User: What is the target, and where does the binder sit on it? These are the sequences.

Target: MSHHYQHIMVAIDGSYESELAFEKGVNVALRNGAELILTHVVDTRALQSVATFDTYIYEKLEQEAKDVLADYEKQARERGLDNIKQVIEFGNPKTLLARDIPDKENVDLIMVGATGLNTFERLLIGSSSEYILRHAKVDLLIVRDSEKTF

Starting minibinder: PPITEEQKYKVRLKLLEFIEKRPGILGFIIIKHPDKVIITLFNATEEDAEEIRKIAEKVVGKGRVEVIWYGPGEFNQ

The predicted pose of the binder on its target:
Amino acid sequence: MSHHYQHIMVAIDGSYESELAFEKGVNVALRNGAELILTHVVDTRALQSVATFDTYIYEKLEQEAKDVLADYEKQARERGLDNIKQVIEFGNPKTLLARDIPDKENVDLIMVGATGLNTFERLLIGSSSEYILRHAKVDLLIVRDSEKTF
Amino acid sequence: PPITEEQKYKVRLKLLEFIEKRPGILGFIIIKHPDKVIITLFNATEEDAEEIRKIAEKVVGKGRVEVIWYGPGEFNQ
């Protein structure tokens, strides 16, 4: 049966398949009259080799994330979607995307690209998408490149 | 008895395995439900839906899977 969603989260990670998830997210949000929540997590585990007094690095990464999400928001608005917002968080993408952000934003549909999801020889253990697949407590849409095979 | 979170995860993995080997299917939704597994397929055929239903039923039990499917272009409306 079809479901009527109110708050749809799209996880943006720079991959092509996250861009596909964004494109579908705009259509789903328009069709449902839902809020689209563009989400990006700056992975602080990848920053652990940076000196602690380099707060400039954190500010630069936040600004770059804002600029990227602003571009997506502009694209969504050009397609007629006005009920849209951005969420940028620092931390562990796995728990933030699967639980913390969805709880805070009352998300009822999580949308992710299939990047890093591979059940055969190329499984990327520890991917955020795999963690979300395992642990998400709300409806989950997985989007992939329809031409991709393994 | 209710479908367990482990069973739901196993179905999700089987579904990913299913589409990973096939060109054509653009994506899928797994809808949260306490007593059954509800799967929506996009850019899929009736044959795809029947095949995944059988696979999922091996995990959660016969009669406990519902599959909704949309053909090419139907999702983008």
């Amino acid at each position: 049966m079809s479901h009527h969603y109110q708050h749809i989260m799209v996880a943006i990670d720079g991959s092509y398949e996250s861009e596909l998830a964004f494109e579908k997210g705009v259509n789903v949000a328009l069709r449902n009259g839902a809020e689209l929540i563009l989400t990006h997590v700056v992975d602080t585990r990848a920053l652990q080799s940076v000196a602690t007094f380099d707060t400039y690095i954190y500010e630069k990464l936040e600004q770059e994330a804002k600029d990227v999400l602003a571009d997506y928001e502009k694209q969504a608005r050009e397609r007629g979607l006005d009920n849209i917002k951005q969420v940028i968080e620092f931390g562990n993408p796995k728990t933030l995307l699967a639980r913390d952000i969805p709880d805070k934003e009352n998300v009822d549909l999580i949308m992710v690209g299939a990047t890093g999801l591979n059940t055969f020889e190329r499984l990327l253990i520890g991917s955020s998408s795999e963690y979300i697949l395992r642990h998400a407590k709300v409806d989950l849409l997985i989007v992939r490149d329809s031409e991709k095979t393994f | 008895p209710p479908i367990t979170e482990e069973q739901k995860y196993k179905v999700r993995l089987k579904l990913l395995e299913f589409i990973e080997k096939r060109p054509g299917i653009l994506g899928f939704i797994i809808i949260k439900h306490p007593d059954k597994v509800i799967i929506t397929l996009f850019n899929a055929t009736e044959e795809d839906a029947e095949e995944i239903r059988k696979i999922a039923e091996k995990v959660v039990g016969k009669g406990r899977v519902e599959v909704i499917w949309y053909g090419p272009g139907e999702f983008n409306q």

Reply: The target is a universal stress protein from Lactobacillales. The site centres on its strand D139 to V143, flanked by loops and by helices carrying K24, L133 and R134. The 77-residue binder lays its first strand along that target strand and rests its first helix beside it. All structures and outcomes here are computed, not measured.

User: What does G24L do to the binder?

Reply: This mutant ranks lower than the start. The backbone of binder loop residue G24 hydrogen-bonds to that of target S146, whereas with leucine the binder cannot be placed reliably. The loop may need glycine's flexibility. The start remains the working design.

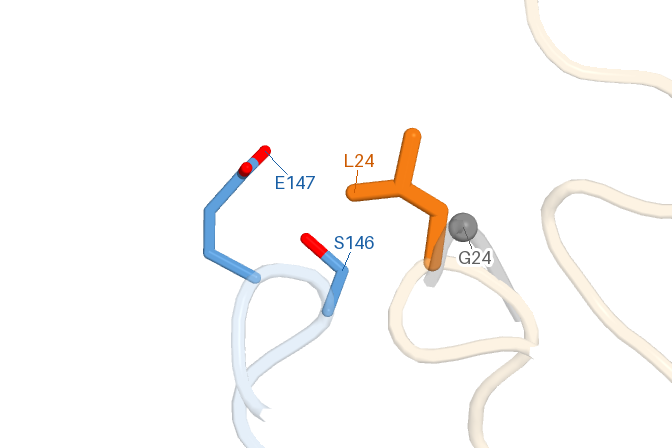
G24L overlaid on the earlier pose near S146 and E147, with the old side chain gray, the new one orange and target residues blue. Only one of the repeated predictions is pictured each time, with dashes for its possible hydrogen bonds; only those that persist from model to model count as bonds in the text.

User: What about L26E with F28L?

Reply: Predicted binding is improved, and both substitutions enter the working design. In the binder's first strand, L26 had a backbone hydrogen bond to target R144 and touched S146, while E26 only grazes them. L28 keeps phenylalanine's backbone pairing and packing with target I142. Elsewhere, binder E6 gains a salt bridge to target R134. This mutant alone cannot apportion the credit.

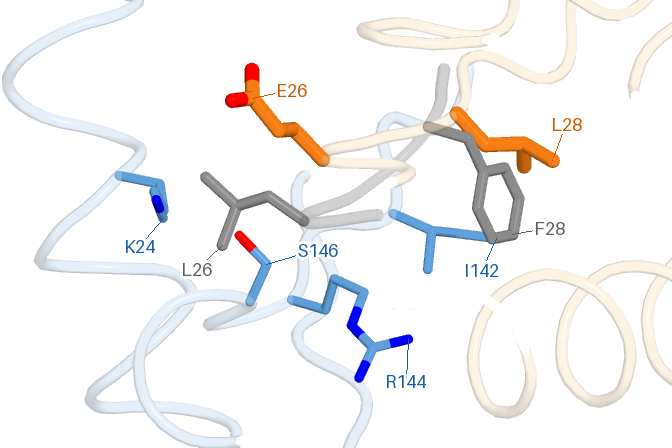
L26E and F28L with target K24, I142, R144 and S146.

User: How does P23K fare?

Reply: Predicted binding is essentially unchanged, so proline stays. This binder loop residue hardly reaches the target. Lysine adds contact with target E147 and T149, but losses elsewhere, including binder K32's hydrogen bond to target K137, may offset that.

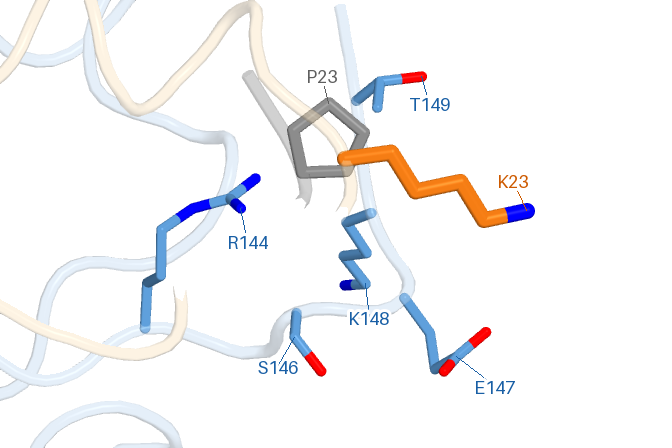
P23K near target R144, E147 and T149.

User: And G27W together with F75M?

Reply: The pair comes out far behind in the prediction and is dropped. Binder strand residue G27 sat just within reach of target I142, and loop residue F75 lay against target K24, L141 and V143. The mutant has no dependable placement, so contacts cannot show which substitution is responsible.

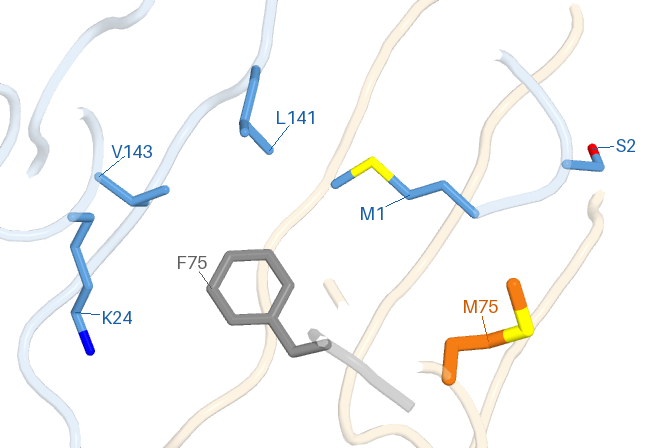
F75M overlaid on the earlier pose, near target K24, L141 and V143.

User: What happens with Q77V?

Reply: It ranks higher and becomes the working design. At the binder's C-terminus, glutamine only brushed target R31. Valine nestles against target Y5, V28 and L141, while its backbone hydrogen-bonds to R31 and N32. A compact nonpolar side chain probably suits this hydrophobic patch better than an amide.

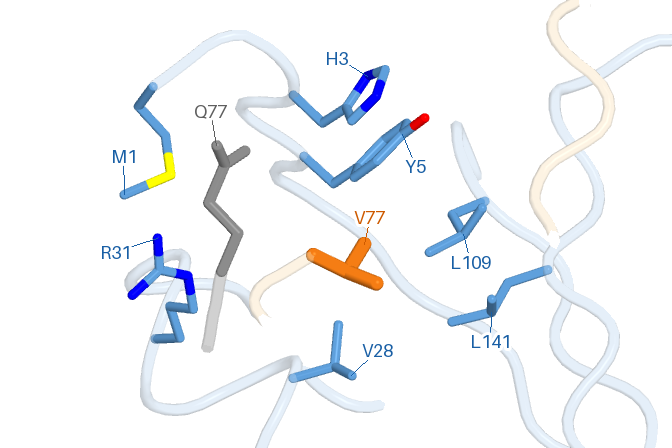
Q77V among target Y5, V28, R31 and L141.

User: What does L28P do?

Reply: Predicted binding is greatly reduced, and leucine stays. Binder L28 pairs backbone to backbone with target I142, but the proline mutant finds no convincing position. Proline lacks an amide hydrogen and fits strands poorly, which likely disrupts the pairing.

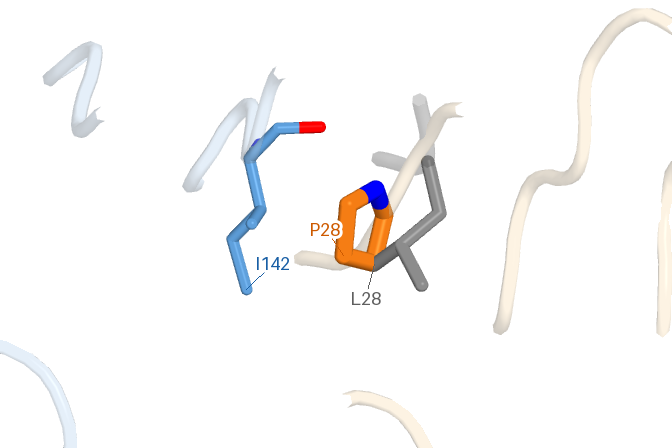
L28P overlaid on the earlier pose, beside target I142.

User: How about R12Y with K32Y?

Reply: This mutant ranks far lower, so neither is kept. Binder helix residue R12 hydrogen-bonded to the backbone of target L133 and leaned on L133 and L140. Binder loop residue K32 touched target K137 and V138, with a backbone hydrogen bond to D139. The modelled complex with both tyrosines is too uncertain to explain the drop.

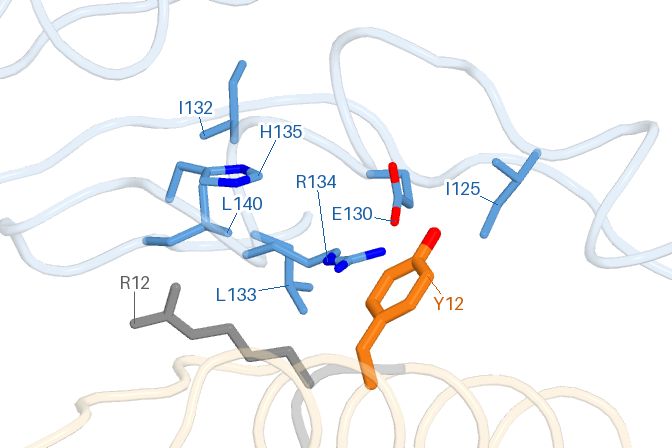
R12Y near target L133, R134 and L140.

User: What if L28F restores the starting residue?

Reply: It comes out behind in the prediction, so L28 remains. Both residues pair with and rest against target I142. With phenylalanine, binder E20 gains contacts with target N118 and T119, but binder L16 loses target I142 and binder V77 loses target L141. The larger ring may nudge the interface, which suggests that F28L contributed to the earlier paired gain.

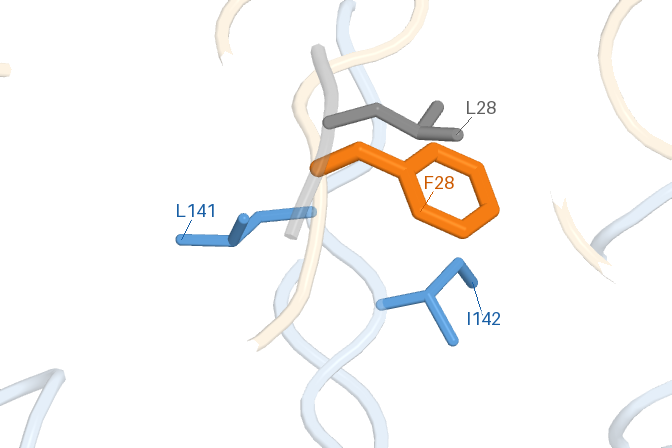
L28F beside target L141 and I142.

User: And G27W by itself?

Reply: Predicted binding is sharply reduced, and glycine stays. Tryptophan reaches target I142, but binder L28 stops packing there, and binder E26 and I30 lose their backbone pairing with target R144 and L140. Its bulk probably pries the strands apart, and could account for the result with F75M too.

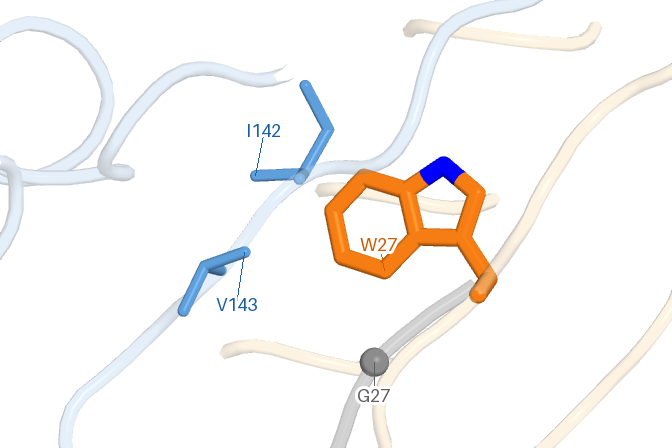
G27W beside target I142 and V143.

User: What comes of L16D plus E26S?

Reply: They rank far lower and are not retained. In the working design, binder helix residue L16 lies against target L133 and I142, and binder E26 pairs with the backbone of target R144. No trustworthy arrangement emerges for the mutant. Putting aspartate against hydrophobic residues is a plausible cost, though not separable from E26S.

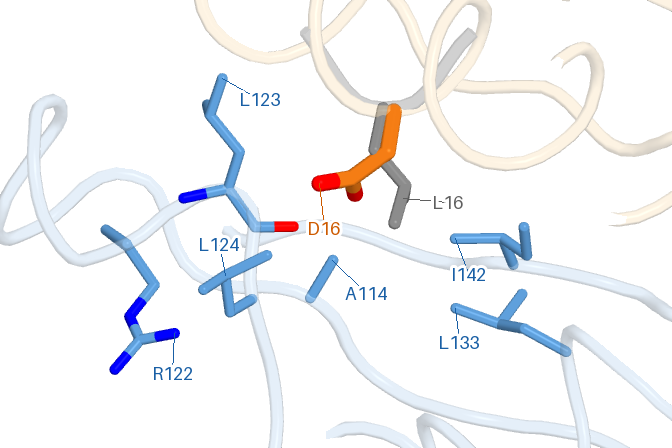
L16D overlaid on the earlier pose, near target A114, L133 and I142.

User: How do K32P and V77Q do together?

Reply: Predicted binding is reduced, leaving the working design as it is. Binder P32 still touches target V138 but loses K137 and the hydrogen bond to D139. Binder Q77 keeps a backbone bond to target R31 but gives up Y5, V28 and L141. That fits valine's earlier advantage, although proline may also contribute.

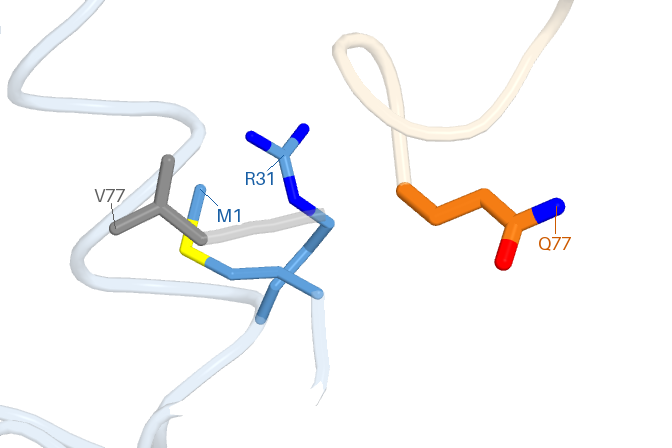
V77Q near target M1 and R31, with the old binder overlaid on the new pose.

User: What about R12L?

Reply: It ranks lower, so arginine stays. Leucine makes nonpolar contact with target L133 and I142 but cannot reproduce arginine's hydrogen bond to the L133 backbone. That bond may matter, though binder L28 and V77 also lose some packing.

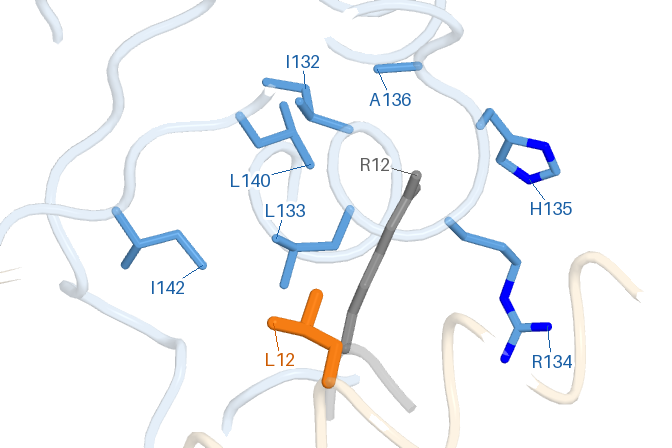
R12L with target L133, L140 and I142.

User: And P23M?

Reply: The mutant comes out behind in the prediction and is set aside. Methionine reaches target T149, where proline only skimmed R144 and S146. Binder Y9 and K32 lose packing with target E130 and V138, respectively. The contacts do not clearly explain why methionine fares worse than lysine.

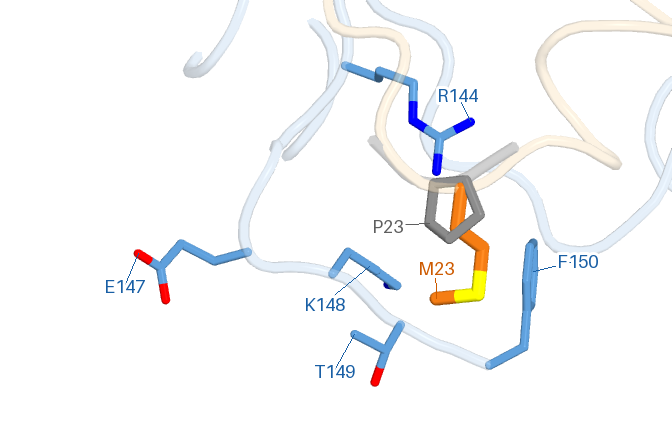
P23M near target R144, T149 and F150.

User: What is the effect of E6G with E26R?

Reply: Predicted binding is greatly reduced, and neither carries forward. Binder E6 formed a salt bridge with target R134, and binder E26 paired with target R144. The mutant's placement is unresolved. Losing both negative charges near basic target residues may be unfavorable, and glycine may loosen the helix, but neither substitution is isolated.

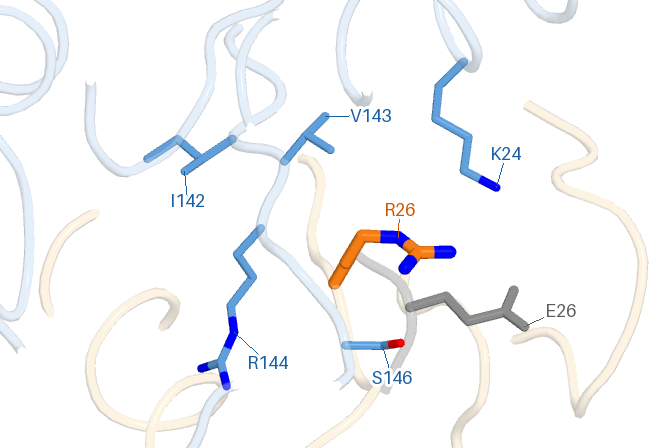
E26R near target K24, V143 and R144.

User: How does Y9E compare?

Reply: It ranks far lower, so tyrosine stays. From the binder's helix, Y9 hydrogen-bonds to target E130 and spreads over E130, L133 and R134. Glutamate contacts only R134, forming a salt bridge as binder E6 loses its own. A charge pair apparently cannot replace the ring's broad coverage.

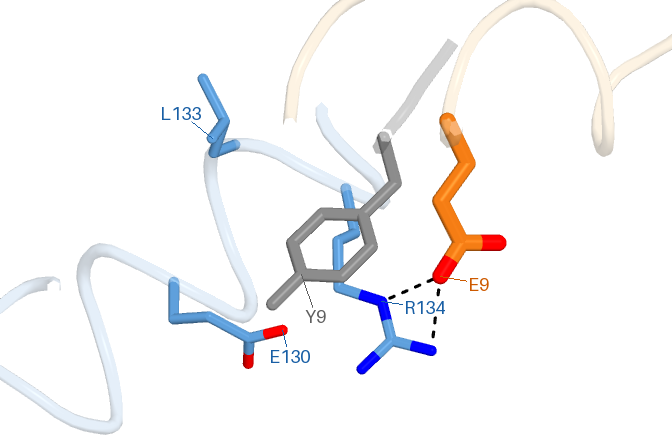
Y9E with target E130, L133 and R134.

User: What does I30S do?

Reply: It comes out far ahead in the prediction and becomes the working design. Binder strand residue I30 paired with the backbone of target L140. Serine instead hydrogen-bonds to target D139, and the binder shifts. The strand pairing slides by a residue, so binder G27 and I29 now partner target I142 and L140.

In the binder's helix, R12 gains a hydrogen bond to the backbone of target A136, L15 meets target I142 and L16 meets target A114, although Y9 loses its bond to target E130. The gain probably reflects this whole rearrangement more than serine's own bond.

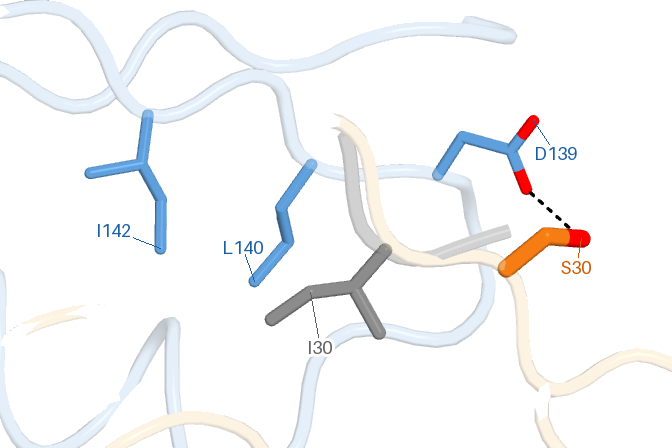
I30S beside target D139, L140 and I142.

User: What about R12L with I29V?

Reply: Predicted binding is strongly reduced, and both are dropped. Binder V29 preserves the backbone pairing with target L140. Binder L12 still touches target L133 and L140 but loses the hydrogen bonds to L133 and A136, while binder E20 lets go of target A114 and T115. The earlier R12L result points toward arginine's loss, without excluding a cost from I29V.

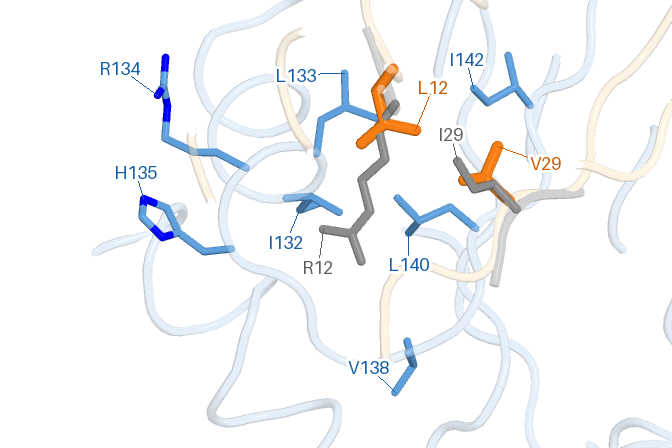
R12L and I29V with target L133, V138, L140 and I142.

User: And R12Y with E20L?

Reply: This pair ranks far lower and is not kept. Binder Y12 retains packing with target L133 and L140 but lacks arginine's bonds to the backbone. Further along the binder's helix, E20 hydrogen-bonded to target T115, G116 and R144, whereas leucine only rests against A114, G116, L117 and L123. Either loss of polar contacts could explain the drop.

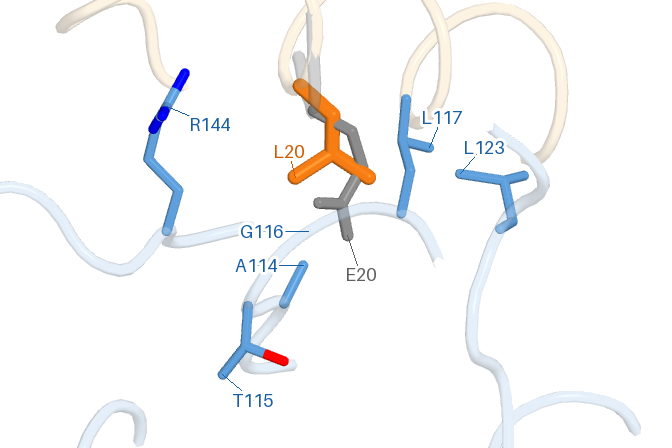
E20L near target A114, T115, G116, L117 and L123.

User: Which design ranks highest overall?

Reply: The one carrying L26E, F28L, I30S and Q77V. It ranks far higher than the start, and its interface is predicted with confidence.

Sequence: PPITEEQKYKVRLKLLEFIEKRPGIEGLISIKHPDKVIITLFNATEEDAEEIRKIAEKVVGKGRVEVIWYGPGEFNV

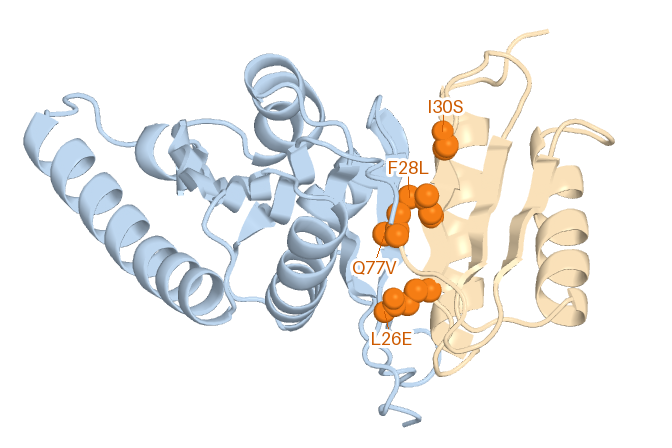
The whole final complex, with the target pale blue, the binder pale orange and side chains that differ from the start as orange spheres.

User: What does this target want from a binder?

Reply: The predictions favor a binder strand paired with target L140 and I142, with glycine at 27, leucine over phenylalanine at 28, and a small polar serine at 30 beside target D139. They also favor a compact hydrophobic valine at 77 against target Y5, V28 and L141.

On the binder's helix, they favor aromatic Y9 over target L133 and R134, and R12 donating hydrogen bonds to the target backbone. Nonpolar binder residues L15, L16 and I19 cover target I142, while acidic E6, E20 and E26 meet target R134, T115 and K24, respectively. Support for these nonpolar and acidic positions comes only from contacts or paired substitutions.

The predictions disfavor leucine at binder positions 12 and 24, glutamate at 9, methionine at 23, tryptophan at 27 and proline at 28, although those single comparisons precede the shift in pose. Overall, they weigh against adding local contact at the expense of strand pairing or the helix's hydrogen bonds.